Designing an antibody Fv against a DUF4625 domain-containing protein

The target was a DUF4625 domain-containing protein from an Ignavibacteriota bacterium.

Target sequence: MKFVNFLLLFTFLLVTSCSNKPEPNLELFSPEAFAFDVGDYWEVNAEVYAKGFDYKESGDTVISKLVYWIDLVSPKGDTLKSIFDDSIEEYSNKVIPEMSLEAQLEIDTSYVKGNYKFIFNVKDDISKQKKSITAKFELE

Starting Fv, numbered sequentially along its heavy (H:) and light (L:) chains: VH: QVQLQESGPGLVKPSETLSLTCSVSGASGGYSPSIWIRQPAGKGLEWIGRFEGEDSIDYNPSLRSRVTMSVDTSKNQFSLKLTSVTAADTAVYYCARGKPYRVGHYTLAYWGQGTLVTVSS VL: DIQMTQSPATLSASVGDRVSITCRASQSISSFLAWYQQKPGKAPKLLIYKASSLESGVPSRFSGSGSGSEFTLTISSLQPDDFAIYYCQQDYSVPYTFGQGTKVEIK

Structure prediction before any mutation:
């Protein structure tokens, strides 16, 4: 009579969720920025899209939160950090596939004309992933 | 959402260093303008200085020789040190965070509740 | 340093009155001026920025005007909640100085 030790087969069947939540992979895309001369300043509008950010569930609600801030790079390469910051928090009954991150800024006419860049820095407040992307614009 | 809270000793001896920390919650990034203001009892507001990054630090000239401000972005905190204090430095100290409305210009939209620091032997 | 001078130092008025506070800068500051309200034991609260722009959540009875070196805060119909000290501040050049304050007392 042989007793086989099958104690190795009770599993560490982790209570792995049967619904496979993809690993978050924050990605930024389609950066745009536009400057309009409004007389005594430029109004600059900018937009970046984000996808692959994480979410958390609260009852029937899915919650995602992105935090972002913008740095300004002058034509000479000098950087002014964090000249804009904001956050976007979305509540939905479905996973949110992407978000638009927007900014509207005023630049004083004492700034030199030329080619500028925004650096969008984006942090997923749930996964803690951080990415950056550049949007170019010109002050004419 | 953006909330600021001052912390530090409420009593400081003359000639010593006043040291305060401001904790920031509900805001992104640690590089937005960080400001200290003080108000002696029954008096007006005095702007102490701002910290916007390593390249953009300004102090009130009346305090420049005694004041140092710093930021710890990993803790979302910024700090004030004021050396060689006297009774004239007794005041309510406020931390504030700027809300930019134009690049290089901001308002003091976010304030801590204030902390009283008394300089007494 | 840019000096900011407010007048009057104290203003007594009745509920429903229209009141005005002036702030004069020692040099032109363009429109880089803010107004704050401070109640006893509380931090200042932003009312007006860029001389005339109303901060979100501030009642529409508050308005700001002026440019250059002379600015006015107006309360169109004074309410009991408007008892406070009011400060102007320039954000044109460092140090970003405040006015000495105007106390508004309800008569």
């Amino acid at each position: 009579m042989k007793f086989v030790n099958f104690l190795l087969l009770f599993t560490f069947l982790l209570v792995t969720s049967c619904s496979n939540k993809p690993e978050p992979n924050l990605e930024l895309f389609s950066p745009e920025a536009f400057a309009f001369d409004v007389g005594d300043y430029w109004e600059v509008n900018a937009e970046v899209y984000a996808k692959g950010f994480d979410y958390k569930e609260s009852g029937d609600t899915v919650i995602s939160k992105l935090v972002y801030w913008i740095d300004l790079v002058s034509p000479k390469g000098d950087t002014l950090k964090s000249i804009f910051d904001d956050s976007i928090e979305e509540y939905s009954n479905k996973v949110i596939p992407e978000m638009s991150l927007e900014a509207q800024l005023e630049i004083d006419t004492s700034y030199v004309k030329g080619n500028y860049k925004f650096i969008f820095n984006v942090k997923d407040d749930i996964s803690k992933q951080k990415k950056s992307i550049t949007a170019k614009f010109e002050l004419e | 959402q953006v909330q600021l809270q001052e912390s530090g000793p409420g009593l400081v001896k003359p000639s010593e260093t006043l040291s305060l920390t401001c904790s920031v919650s509900g805001a992104s990034g640690g590089y937005s303008p960080s400001i200290w203001i003080r108000q002696p009892a029954g008096k007006g507001l005095e702007w102490i200085g701002r910290f916007e990054g390593e390249d953009s630090i300004d102090y009130n000239p009346s305090l420049r020789s005694r004041v140092t401000m710093s930021v710890d972005t990993s803790k979302n905190q910024f700090s004030l040190k004021l050396t060689s204090v006297t009774a004239a430095d007794t005041a309510v100290y406020y931390c504030a965070r700027g809300k930019p409305y134009r690049v290089g210009h901001y308002t003091l939209a976010y304030w801590g509740q204030g902390t009283l620091v008394t300089v007494s032997s | 340093d840019i000096q900011m001078t407010q007048s009057p130092a104290t203003l007594s008025a009745s509920v429903g009155d229209r009141v005005s506070i002036t702030c004069r800068a020692s040099q032109s500051i363009s429109s880089f001026l803010a107004w704050y309200q401070q109640k006893p034991g509380k931090a200042p609260k932003l009312l007006i920025y860029k001389a005339s722009s109303l901060e979100s959540g501030v009642p529409s009875r508050f308005s700001g005007s002026g440019s250059g070196s002379e600015f006015t805060l107006t309360i169109s119909s004074l309410q009991p909640d408007d008892f406070a000290i009011y400060y102007c501040q320039q954000d044109y050049s460092v140090p970003y100085t405040f006015g000495q304050g105007t106390k508004v007392e309800i008569k």

All structures and binding effects were computed, not measured.

The first design was H:S28->M/H:R102->T. In CDR-H1, H:S28 had rested against target V67 and W69; in CDR-H3, H:R102 had lain against Y41 and formed salt bridges with E106 and D108. The pair made for a worse predicted binder and was dropped. The complex could not be modelled reliably. Threonine cannot replace arginine's charge or reach, although the bulkier methionine may also have contributed.

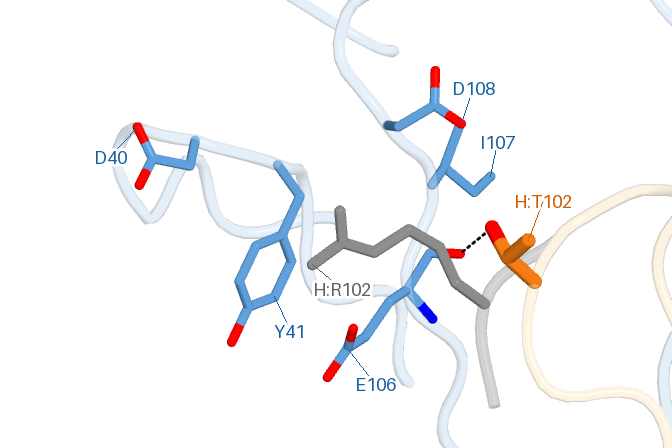
H:R102->T near target Y41, E106 and D108, with the old side chain gray, the new one orange and target residues blue. These views use one predicted model apiece and draw its polar contacts as dashes; the discussion ignores those that don't recur across predictions.

Next came H:V103->I/L:S30->N. H:V103 had nestled among target L72, I83, I107 and Y111, its backbone hydrogen-bonded to that of E106, while L:S30 had no lasting contact. The model suggested less avid binding, so the baseline stood. No trustworthy pose emerged. Isoleucine's extra carbon may have crowded the hydrophobic patch, but the mutations were not separated.

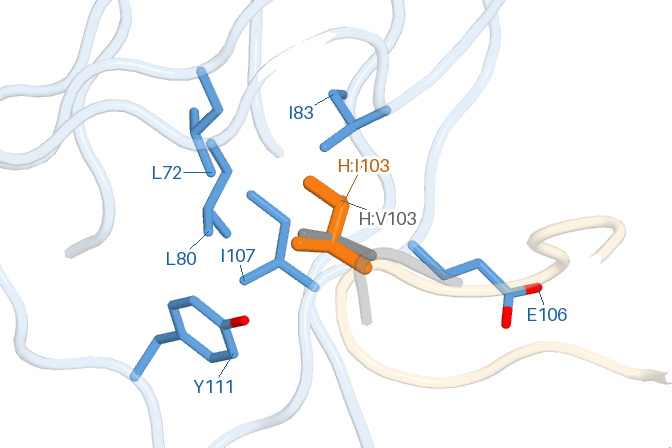
H:V103->I beside target L72, I83, I107 and Y111.

H:Y31->F/H:R102->L altered a CDR-H1 tyrosine lying against target K81, along with the arginine that paired with E106 and D108. This design was predicted to attach less firmly and was set aside. Its placement was uncertain. Leucine offers a hydrophobic surface but no charge for the acidic partners, a plausible cost alongside the missing tyrosine hydroxyl.

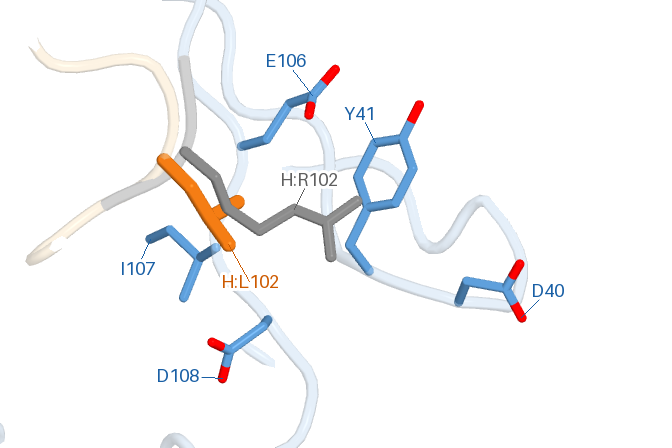
H:R102->L near target Y41, E106 and D108.

In H:G29->N/L:V94->Y, the CDR-H1 glycine had only grazed target W69, and the CDR-L3 valine had no regular partner. Predicted binding rose sharply, and both mutations entered the baseline. Neither new residue held a consistent contact, but H:Y31 now met W69, and H:Y101 made a backbone hydrogen bond with that of E106. The benefit may have been indirect, through loop shape, and could not be assigned to either mutation.

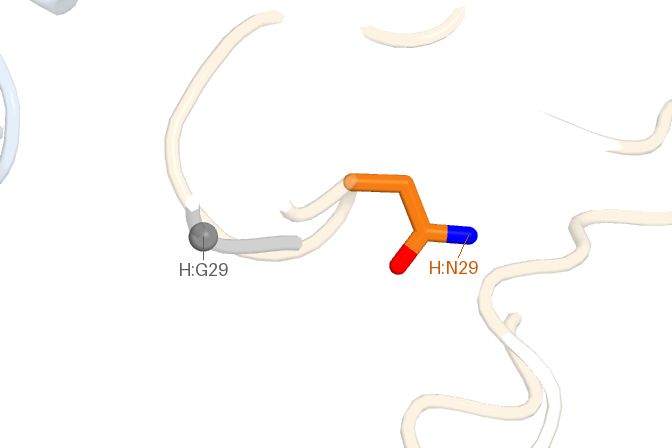
H:G29->N, with the old binder overlaid on the new pose and no target residue near enough to draw.

H:P100->A replaced a CDR-H3 proline that had pressed against target I83. In silico this looked like an upgrade, and it was kept. The alanine only brushed I83, F84 and L105, so tighter packing was an unlikely explanation. Removing proline's ring may have let the loop settle more comfortably against the target's strands.

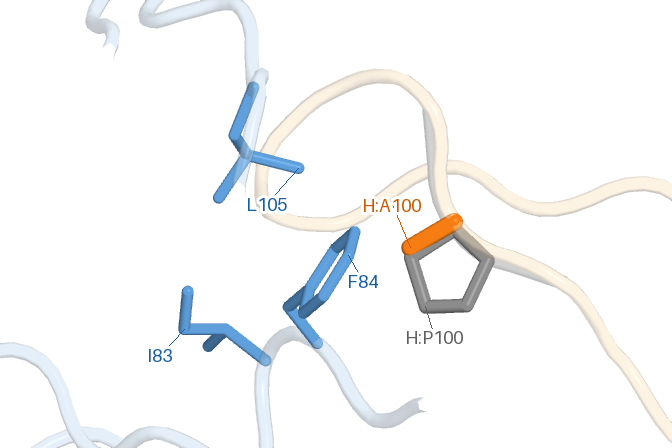
H:P100->A beside target I83, F84 and L105.

H:E52->T/H:A109->D changed residues in CDR-H2 and CDR-H3 that had no persistent target contact. The design likely ranked below the baseline as a binder and was not retained. The Fv adopted a different pose, with a backbone-mediated hydrogen bond between H:T52 and target S82, and H:D109 still unpartnered. Moving a negative charge between loops may have disturbed the fit to this acidic surface.

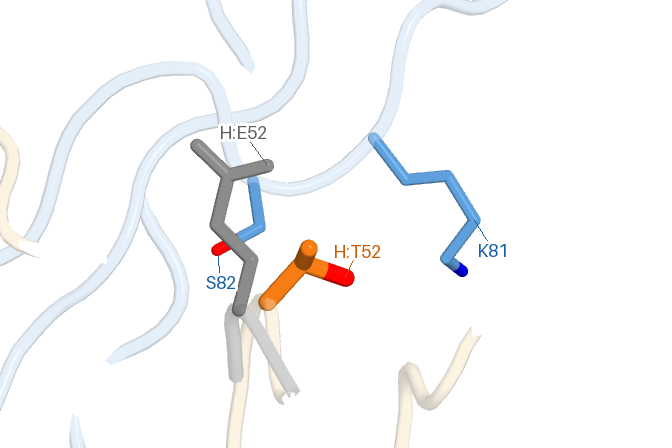
H:E52->T near target K81 and S82, with the old binder overlaid on the new pose.

H:V103->M was tested alone. The valine now sat among target L72, I83, L105 and Y111, still pairing its backbone with E106. Methionine made for a much worse predicted binder, and valine stayed. As with isoleucine, no dependable pose was found. The site probably required a compact side chain, since a larger one could push the paired backbones apart.

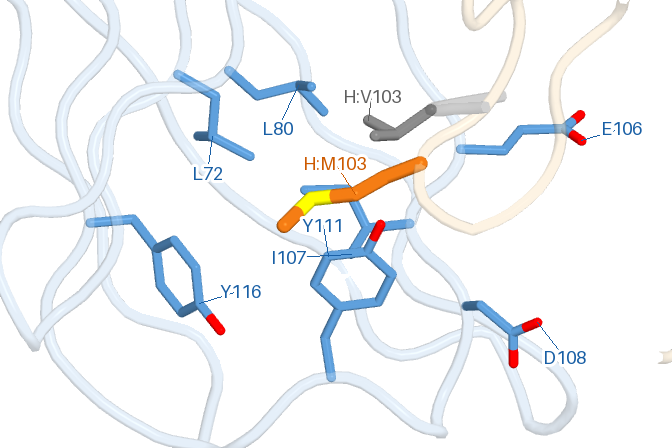
H:V103->M among target L72, L80, I107 and Y111.

The next design was H:G26->S/L:E55->Q. The CDR-H1 glycine had hydrogen-bonded through its backbone to target S87, whereas the CDR-L2 glutamate had no stable contact. The model pointed to more avid binding, and both mutations were carried forward. H:S26 hydrogen-bonded to S87, while L:Q55 remained unengaged. Elsewhere, H:S25 gained a backbone hydrogen bond to K65, H:N29 settled against W69, and H:K99 against F84. A better-seated CDR-H1, less negative charge facing an acidic target, or both could have been responsible.

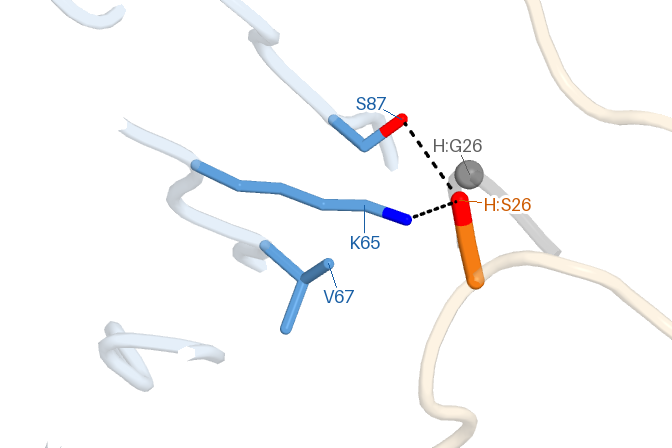
H:G26->S near target K65, V67 and S87.

H:K99->R/H:Y110->F made conservative changes in CDR-H3. The lysine had lain along target F84 and formed a salt bridge with D86, which the tyrosine touched lightly. A less firm attachment was predicted, and the baseline was unchanged. Arginine kept the salt bridge but lost the F84 packing, and phenylalanine lost touch with D86. Charge alone seemed insufficient, though either substitution could have carried the cost.

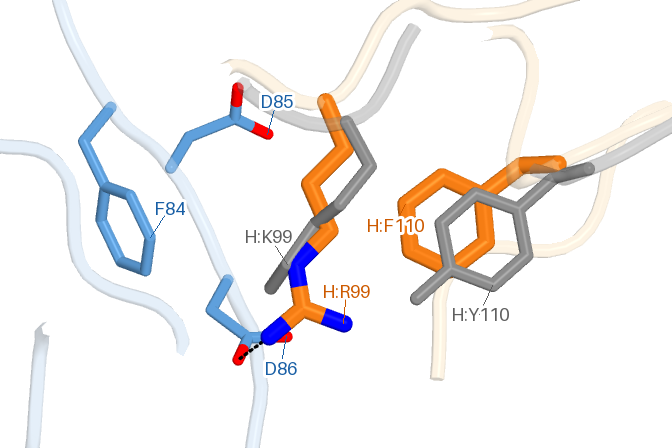
H:K99->R/H:Y110->F beside target F84, D85 and D86.

H:G53->S/H:G104->N added side chains to glycines in CDR-H2 and CDR-H3, neither of which had regularly touched the target. Computed binding went down, and the pair was discarded. H:S53 found no partner, but H:N104 hydrogen-bonded to target Y111, and H:K99 to the backbone of D85. Meanwhile, H:S25 let go of K65 and H:K99 left F84. The new bonds apparently did not make up for the disturbance.

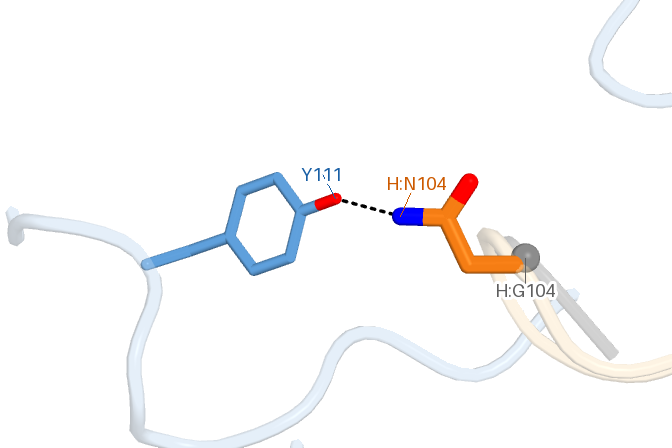
H:G104->N near target Y111.

H:A27->R replaced a CDR-H1 alanine that had been tucked against target V67. In silico it looked like a major downgrade, so alanine remained. The pose shifted, and the arginine merely skimmed K123. The H:R97 salt bridge to D85 disappeared, as did the contacts of H:S25 with K65 and H:K99 with F84. A long, charged side chain probably could not fit where a methyl group had met valine, and a nearby lysine offered no favorable pairing.

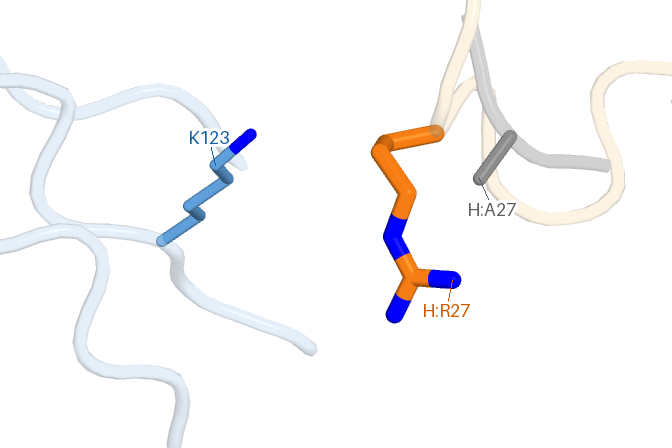
H:A27->R near target K123, with the old binder overlaid on the new pose.

H:G30->I/H:E52->T involved CDR-H1 and CDR-H2 positions without sustained target contacts. The design was expected to rank far below the baseline and was abandoned. Neither replacement engaged the target, while H:S25 lost K65 and H:K99 lost both F84 and D86. Branched isoleucine may have distorted a loop that relied on glycine, but H:E52->T had also appeared in an earlier unfavorable design.

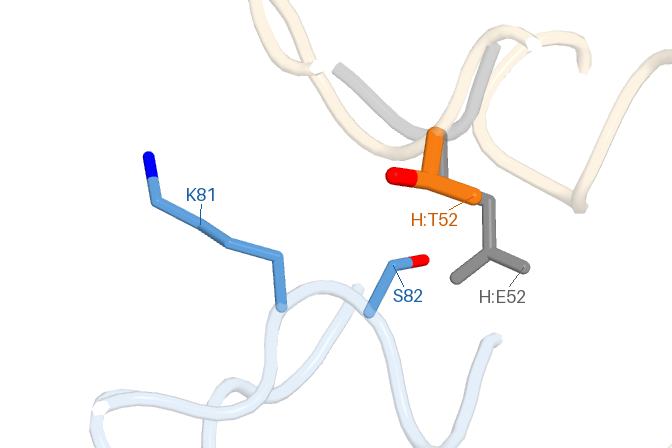
H:E52->T near target K81 and S82.

In H:N29->M/H:R102->S, the asparagine had rested on target W69 and hydrogen-bonded to S82, and the arginine had lain against Y41 while forming a salt bridge with E106. This made for a far worse predicted binder and was not kept. No credible pose was obtained. Methionine lacks the polar amide, and serine lacks arginine's length and charge. Every design that replaced H:R102 had fared poorly, though always with a second mutation present.

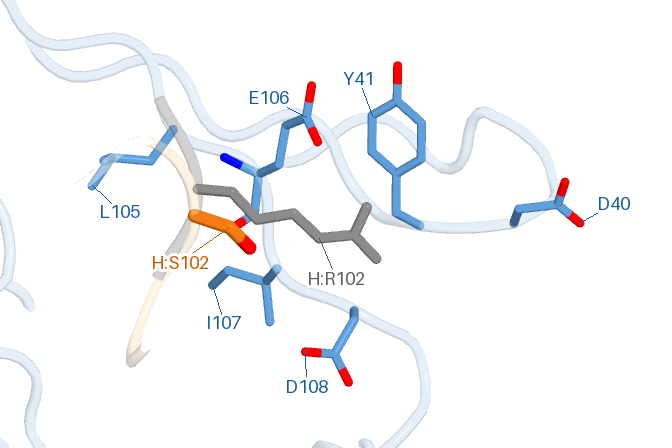
H:R102->S near target Y41, E106 and D108.

H:G53->S was then tested by itself, at the CDR-H2 glycine that had no steady partner. Binding was predicted to be less avid, and glycine was retained. Serine made no lasting contact, yet H:S25 lost K65, H:R97 lost D85 and H:K99 lost its packing on F84. The effect was presumably indirect, perhaps through loop geometry, and might also account for the earlier decline with H:G104->N.

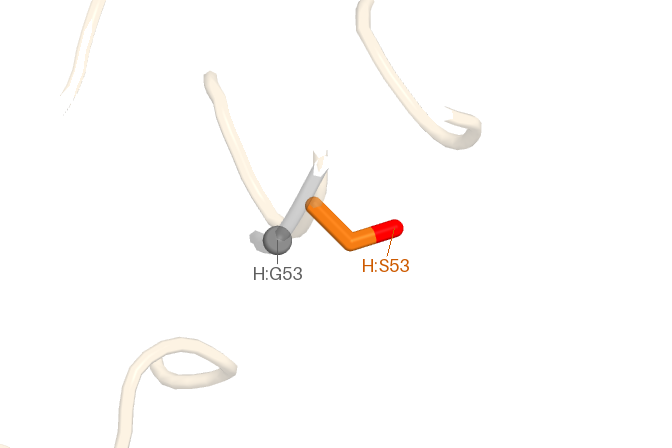
H:G53->S, with no target residue near enough to draw.

The best design overall carried H:G26->S/H:G29->N/H:P100->A/L:E55->Q/L:V94->Y. It was predicted to bind far better than the starting Fv, with moderate confidence in the modelled interface.

Final sequence: VH: QVQLQESGPGLVKPSETLSLTCSVSSASNGYSPSIWIRQPAGKGLEWIGRFEGEDSIDYNPSLRSRVTMSVDTSKNQFSLKLTSVTAADTAVYYCARGKAYRVGHYTLAYWGQGTLVTVSS VL: DIQMTQSPATLSASVGDRVSITCRASQSISSFLAWYQQKPGKAPKLLIYKASSLQSGVPSRFSGSGSGSEFTLTISSLQPDDFAIYYCQQDYSYPYTFGQGTKVEIK

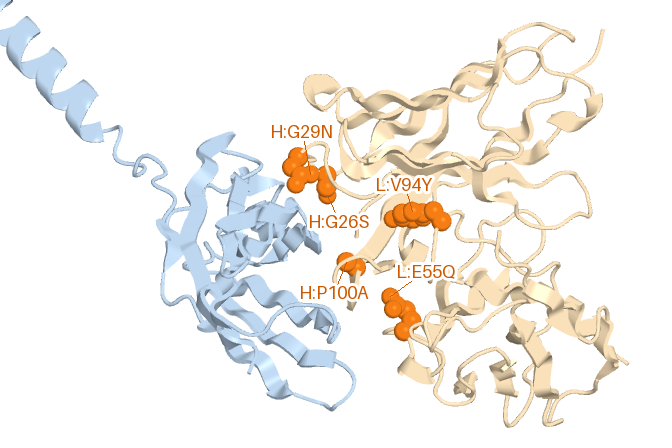
The final complex, with the target pale blue, the binder pale orange and side chains that differ from the start as orange spheres.

The predictions favored a binder that gripped this target's strands mainly through CDR-H3 and CDR-H1. Acidic target residues were met by positive side chains: D85 by H:R97, D86 by H:K99, and E106 by H:R102 and L:K50. The long side chains of H:K99 and H:R102 also packed against F84 and Y41, respectively. H:Y101 and H:V103 paired their backbones with E106, with compact valine preferred beside L72 and I83, and alanine preferred over proline at H:100.

In CDR-H1, the favored design placed small H:A27 against target V67 and aromatic H:Y31 against K81 and S82. Short polar residues supplied hydrogen bonds, H:S26 to S87, H:N29 to S82 and H:S32 to D85, with H:N29 also resting on W69. The predictions argued most directly against bulk at H:27 and H:103 and against serine in place of H:G53. Less directly, they discouraged removing the charge of H:R102 or altering H:G30, H:E52 and H:K99.